# Side-chain swaps in a minibinder against a Roseburia DUF1795 protein

The target was a DUF1795 domain-containing protein from Roseburia.

Target sequence: MKIWEEKAEIQLPEGFEEATVGEKRKTYGMGNKLPDKMYIVRDKHVIISTFSQELKEQKESNIELVKALNYLYTRTVPGYKNIGTYRKNIDGQEIYVIQYTSYAQEDDIYTIVAIWRTEEEIHLLSGVCRYEEIPQWHPVFRSVIEGIKIG

Starting binder: MSFSEEAKEYLKNNPNSKNAELFIKLLFKVAKLIEEKGLSGSFYKVEDDEPIILDDEEIEKDEEFKKEVEKLIKEFVEELKKQ

A model of the two together, with the target as the first chain:
């Protein structure tokens, strides 16, 4: 599956299907930028989403970016708890990964985010599941992220 | 109530108000503040697959930084409400 403005590719895990526009709107709301790609396991609360955004004259280092992200999450995400942040080399590219838990309406949720920043763009891939389902879905999300092919 | 607390309450009560584009703009504004104020606090050596330590006392002690971020969060929430 092509992602990140066709600049990368992932192996879509078994059971994931491409979300409809309606399913994207239900998750991200009216008027918001929809994810470029959204893959779901229907009838479960398991989501993989991708975003890409053009950067204009951004010069901050990846460390500054990751620290800013964590600080903003502490201020804007209910129940935010960072459970790991790492730099990884994936297909020769520097990718930052942040993992956290937070409160949602009915359940605590787990989120993992892979961040690939170039001079011209920032790319995000997220995986979301229920907190109690981390043992089942974390290995799946990890495999998707580690299997990203860039180029 | 701080603007951060208002943002959390708004997002908790409006779970479909996610906006990655607006959040990324906010993110880079905060990253710029961190760089300008020399608040990176991290050692310039980050190793692959090693946990990055995010606990930075210099950021938590900088009251001017925190006030500036509160203003940016206020602006972010105001933009979310226009949707």

All structures and binding outcomes here were computed, and none was measured.

## Helix 2 and the surrounding loops

Step 1 was L27->K + F28->H in the binder. Set against the starting design, the variant was predicted to be a much weaker binder. In helix 2, L27 had rested on target L65, A68, L69 and L72, and F28 on target L55, Q58, L65 and I122. The variant could not be placed reliably, probably because charged and polar groups suit this greasy surface poorly.

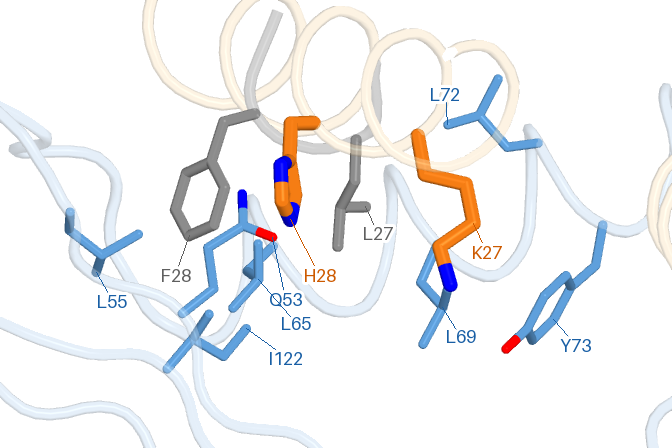
L27->K + F28->H (old side chains gray, new orange) laid onto the earlier pose, near target L55, L65, L69, L72 and I122 (blue). The close-ups each come from a single predicted structure, whose polar contacts are dashed; the text counts only contacts that most of the models share.

Upon N16->E + I52->S, in step 2, the modelled complex formed less readily. Binder N16 had made a backbone hydrogen bond to target N32, whereas E16 only grazed a patch around target Y100. Binder I52 had paired backbones with target T85 and lain against T85, Y86 and Y96, while serine merely brushed T85. The pose shifted, perhaps because both loops had lost an anchor.

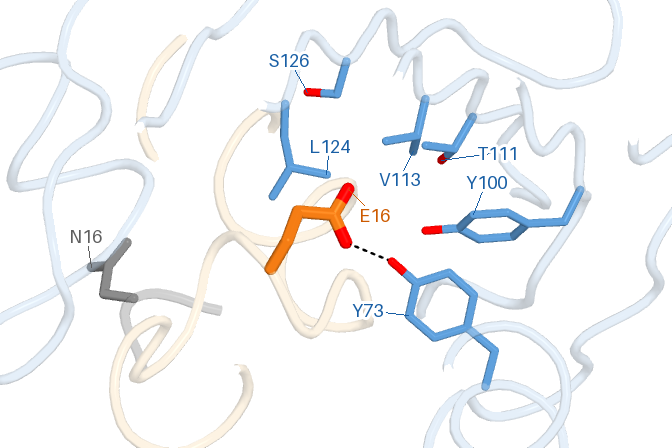
N16->E near target Y100, T111, V113 and S126, with the old binder laid onto the new pose.

Step 3, S4->K + E47->Q, was a probable large impairment. S4 in helix 1 had sat against target R75, but lysine found no stable partner. Binder position 47 skimmed target R87 either way. Helix 2 also lost contacts with target Y73 and I122, so the longer residue at 4 may have disturbed the wider fit.

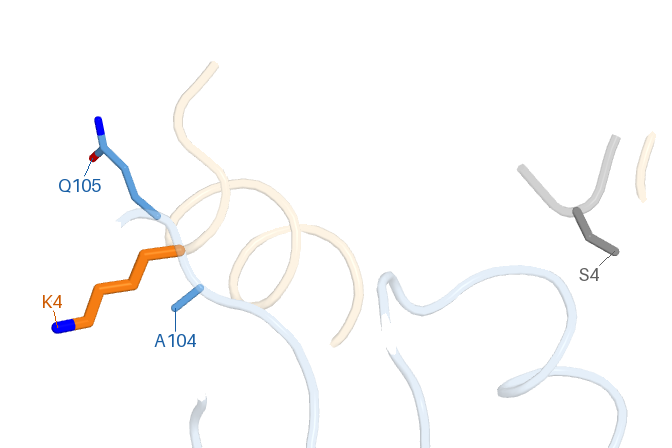
S4->K with target A104 and Q105, the old binder laid onto the new pose.

The step 4 variant, N19->A + V30->L + L54->V, was predicted to bind far less avidly than the starting design. Binder N19 had hydrogen-bonded to target N32, V30 had met target A68 and L72, and L54 had touched target N70. Alanine lacks the polar amide, and the other swaps change nonpolar bulk. With no dependable pose, their effects could not be separated.

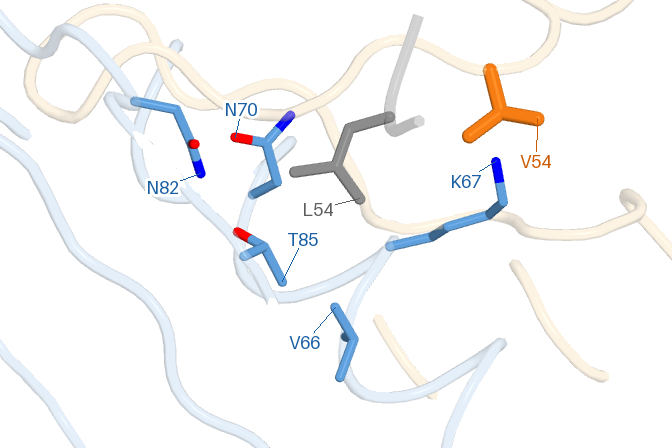
L54->V laid onto the earlier pose, near target V66, N70 and T85.

## The end of helix 2 and the segment beyond

With E35->D + E60->L, in step 5, the binder's predicted hold loosened sharply. Binder E35 had lain against target E64, close to the like charge of target E60, and aspartate kept that negative charge. The binder's own E60, in helix 3, had hardly reached target Y71. The placement became uncertain, and the old contacts did not explain so large a loss.

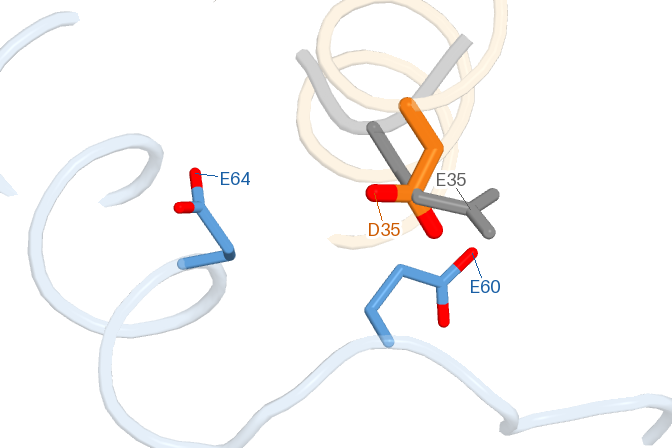
E35->D beside target E60 and E64.

In step 6, the computed effect of F28->H + A31->N was strongly detrimental, and no trustworthy pose emerged. Histidine again replaced the nonpolar ring at 28. Binder A31 had fitted against target E60, E64 and L65, where a larger, polar side chain may have been hard to accommodate.

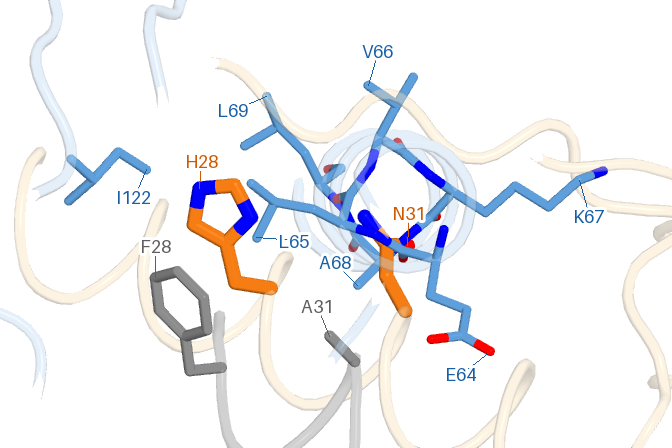
F28->H + A31->N laid onto the earlier pose, near target E64, L65 and I122.

Step 7, I34->T + V46->A, gave a much weaker predicted binder than the starting design. Binder I34 had covered target E64, K67 and A68. Loop residue V46 had leaned on target R87 and made a backbone hydrogen bond to it. Both swaps removed nonpolar surface, which may be why the variant had no well-defined position.

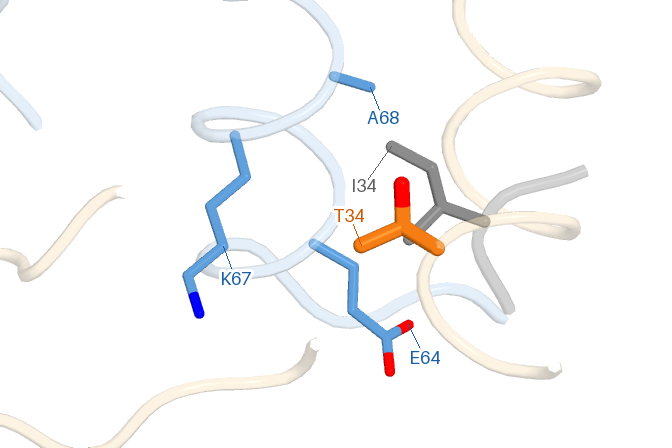
I34->T beside target E64, K67 and A68.

Upon A31->S + D49->W, in step 8, the complex was predicted to form far less readily. Binder S31 hydrogen-bonded to the backbone of target L65 in place of alanine's snug fit. Binder D49 had paired backbones with target R87 and formed a salt bridge with K88. Tryptophan instead lay against target K88, V97, R142, I145 and E146, hydrogen-bonding to E146. The pose shifted and binder I24 and F28 left target I122, so the new contacts apparently did not repay the lost ones.

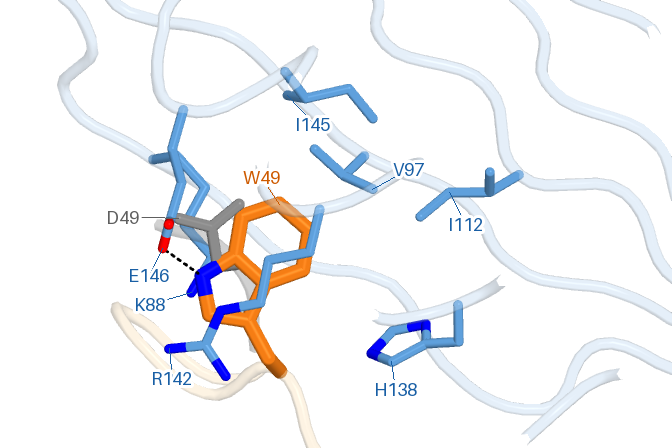
D49->W near target K88, V97, R142, I145 and E146, with the old binder laid onto the new pose.

Step 9, E35->K + I59->L, was a probable improvement. Binder K35 hydrogen-bonded to the backbone of target K59 and lay against target E60 and E64, plausibly replacing repulsion with attraction. Binder L59 kept isoleucine's contact with target Y71. Elsewhere, binder L39 gained a backbone hydrogen bond to target K67, and L54 reached target V66 and T85. Neither swap was tested alone, and both were carried forward in the best design so far.

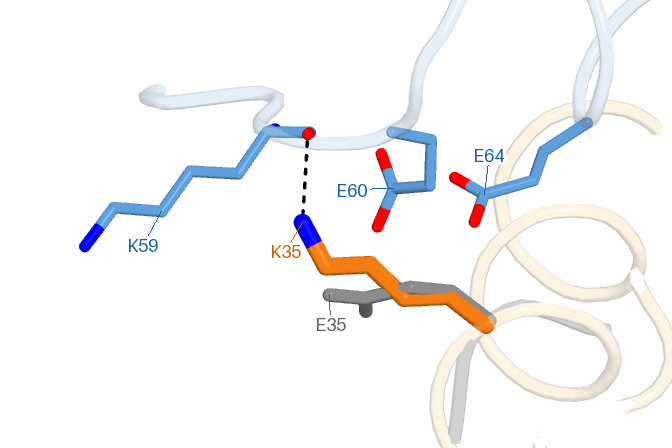
E35->K beside target K59, E60 and E64.

## Helix 2 and its neighboring helices

The step 10 variant, S4->E + E21->Y + I34->Y, was likely to bind far less avidly than the best design so far. Binder E4 lost target R75 just as lysine had, so charge alone seemed an unlikely explanation. Y21 still touched target Q53 but lacked the backbone hydrogen bond seen with E21. Y34 kept target K67 and A68 but lost E64. Binder K8 also let go of target T74 and R75.

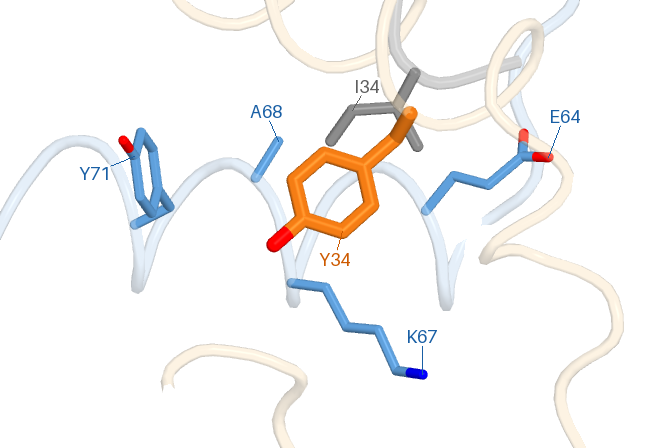
I34->Y near target E64, K67, A68 and Y71.

With I24->Y + F28->D, in step 11, the modelled hold loosened. Binder Y24 kept target Q53, I122 and L124 and added L55. Binder D28 formed a salt bridge with target R117, but of phenylalanine's partners it retained only L55. The ion pair probably could not replace the ring's nonpolar coverage.

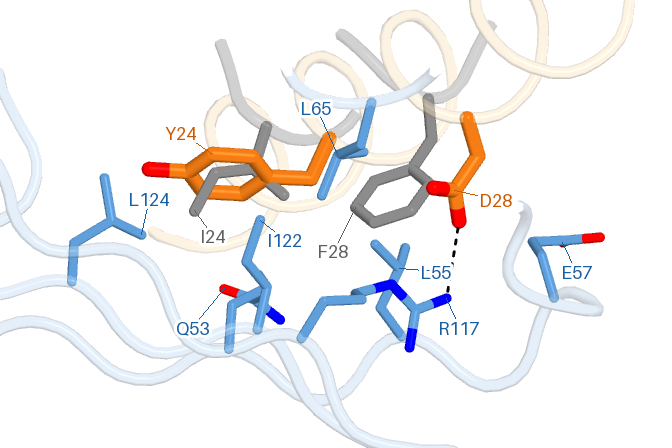
I24->Y + F28->D near target Q53, L55, R117, I122 and L124.

In step 12, the predicted effect of K35->E + L54->F + L59->V was severely detrimental. Binder E35 lost the hydrogen bond to target K59 and brought back the like charge near target E60. F54 added target K67 to leucine's contacts, and V59 still touched target Y71. The result fitted a preference for lysine at 35, though the other swaps may have contributed.

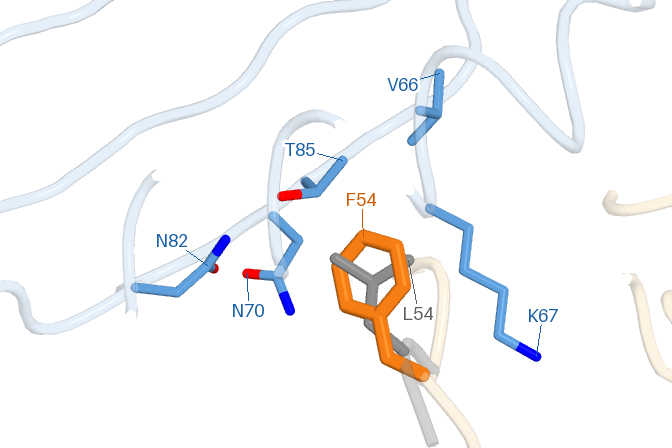
L54->F near target V66, K67, N70 and T85.

Step 13, L26->F + F65->R, was computed to be a much weaker binder than the best design so far. Binder L26 had met target L72, and F65 in helix 4 had rested on target Y71. The variant had no credible placement. Crowding at 26 or the loss of an aromatic partner for Y71 could have been responsible.

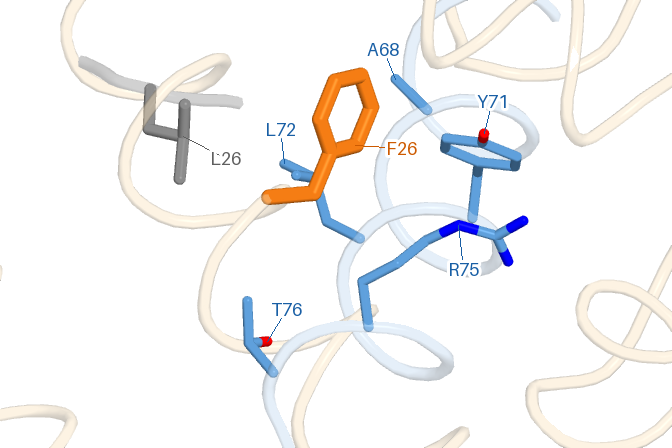
L26->F laid onto the earlier pose, near target Y71, L72 and R75.

## Helix 1 and the rest of the binding face

Upon L11->Y + K18->L + E58->D, in step 14, the modelled complex formed more readily. Binder K18 had hydrogen-bonded to the backbone of target T27 and touched Y28. Leucine lay instead against target Y73 and V77, suitable partners for a nonpolar side chain. Binder D58 made a salt bridge with target K67, which glutamate had scarcely reached. Y11 only skimmed target T76 and P78, whereas L11 had rested on T76.

Helix 1 also gained hydrogen bonds, from S4 to target R75 and between the backbones of K8 and target T76, although K8 lost its bond to target T74. No single swap could be credited, and all three were carried forward.

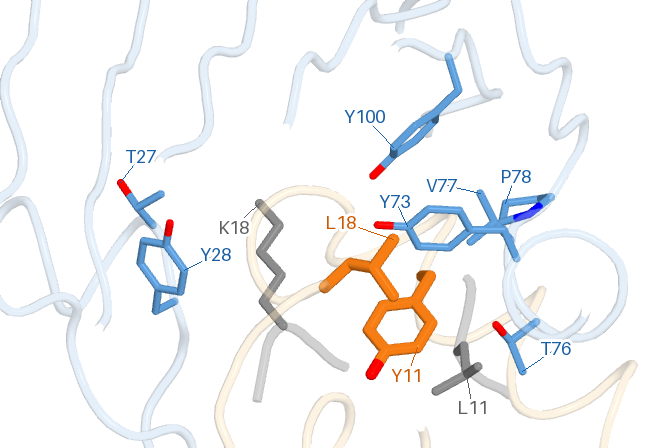
L11->Y + K18->L near target T27, Y28, Y73, T76, V77 and P78.

Step 15, S4->W + I24->L + K66->F, was a probable major impairment. Binder W4 lay against target R75 and T76 without serine's hydrogen bond, and binder A7 and K8 lost their new links to T76. L24 kept target Q53 but lost L124, while position 66 remained only marginally in contact with target Y71. The bulky ring may have displaced helix 1.

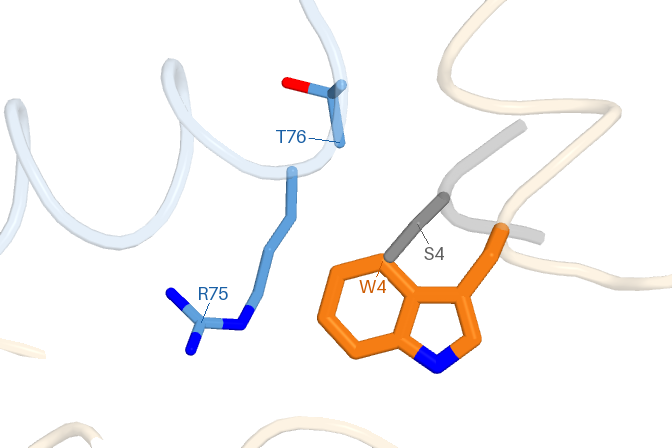
S4->W beside target R75 and T76.

The step 16 variant, A7->L + F28->L + L59->P, was expected to bind less avidly than the best design so far. Binder L7 touched target T76 as alanine had. L28 reached only target L55, giving up Q58, L65 and I122, which suggested that a greasy side chain also needed the ring's size. Binder P59 kept target K67 but lost Y71, and proline may have strained helix 3.

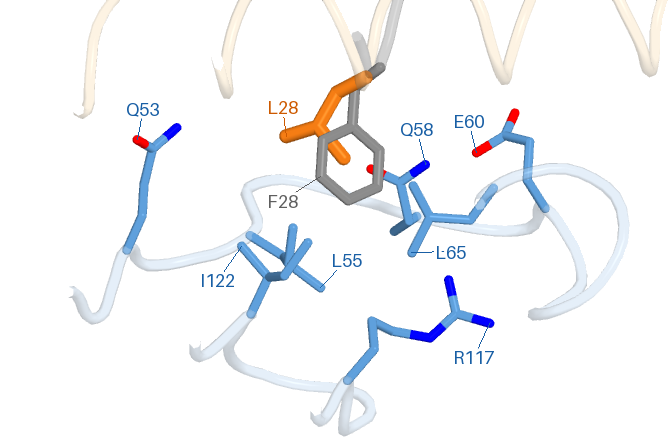
F28->L near target L55, Q58, L65 and I122.

## The resulting complex

The best design overall came from step 14 and carried L11->Y + K18->L + E35->K + E58->D + I59->L. It was predicted to bind far better than the starting design, with a confidently modelled interface.

Final binder: MSFSEEAKEYYKNNPNSLNAELFIKLLFKVAKLIKEKGLSGSFYKVEDDEPIILDDEDLEKDEEFKKEVEKLIKEFVEELKKQ

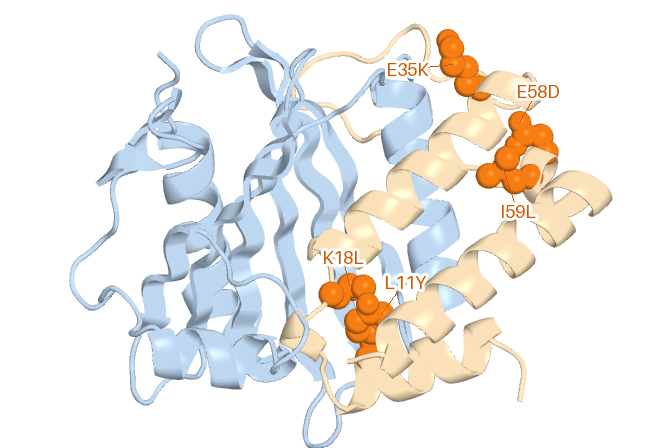
The whole final complex, with the target pale blue, the binder pale orange and the side chains changed from the start as orange spheres.

## What the target wants

Every swap came with others, so these preferences are inferences. The predictions favored a nonpolar face on binder helix 2, with F23, L26, L27 and V30 over the target helix running from L65 to Y73. They also favored I24 against target Q53 and L124, phenylalanine at 28 across target L55, L65 and I122, alanine at 31 and isoleucine at 34.

Around that core, the predictions favored lysine at binder 35 beside target E60 and E64, aspartate at 58 facing target K67, and leucine at 18 against target Y73 and V77. A small serine at 4 suited target R75, and nonpolar L59 and F65 covered target Y71. Binder V46, D49 and I52 held the target strand from T85 to K88 through backbone hydrogen bonds, supported by D49's salt bridge and I52's nonpolar contacts.

The models disfavored variants with polar residues in the helix 2 core, larger side chains at 4 or 31, an acid at 35, or swaps that broke the backbone pairing with that strand. Added contacts from a bulky ring did not by themselves signal better predicted binding.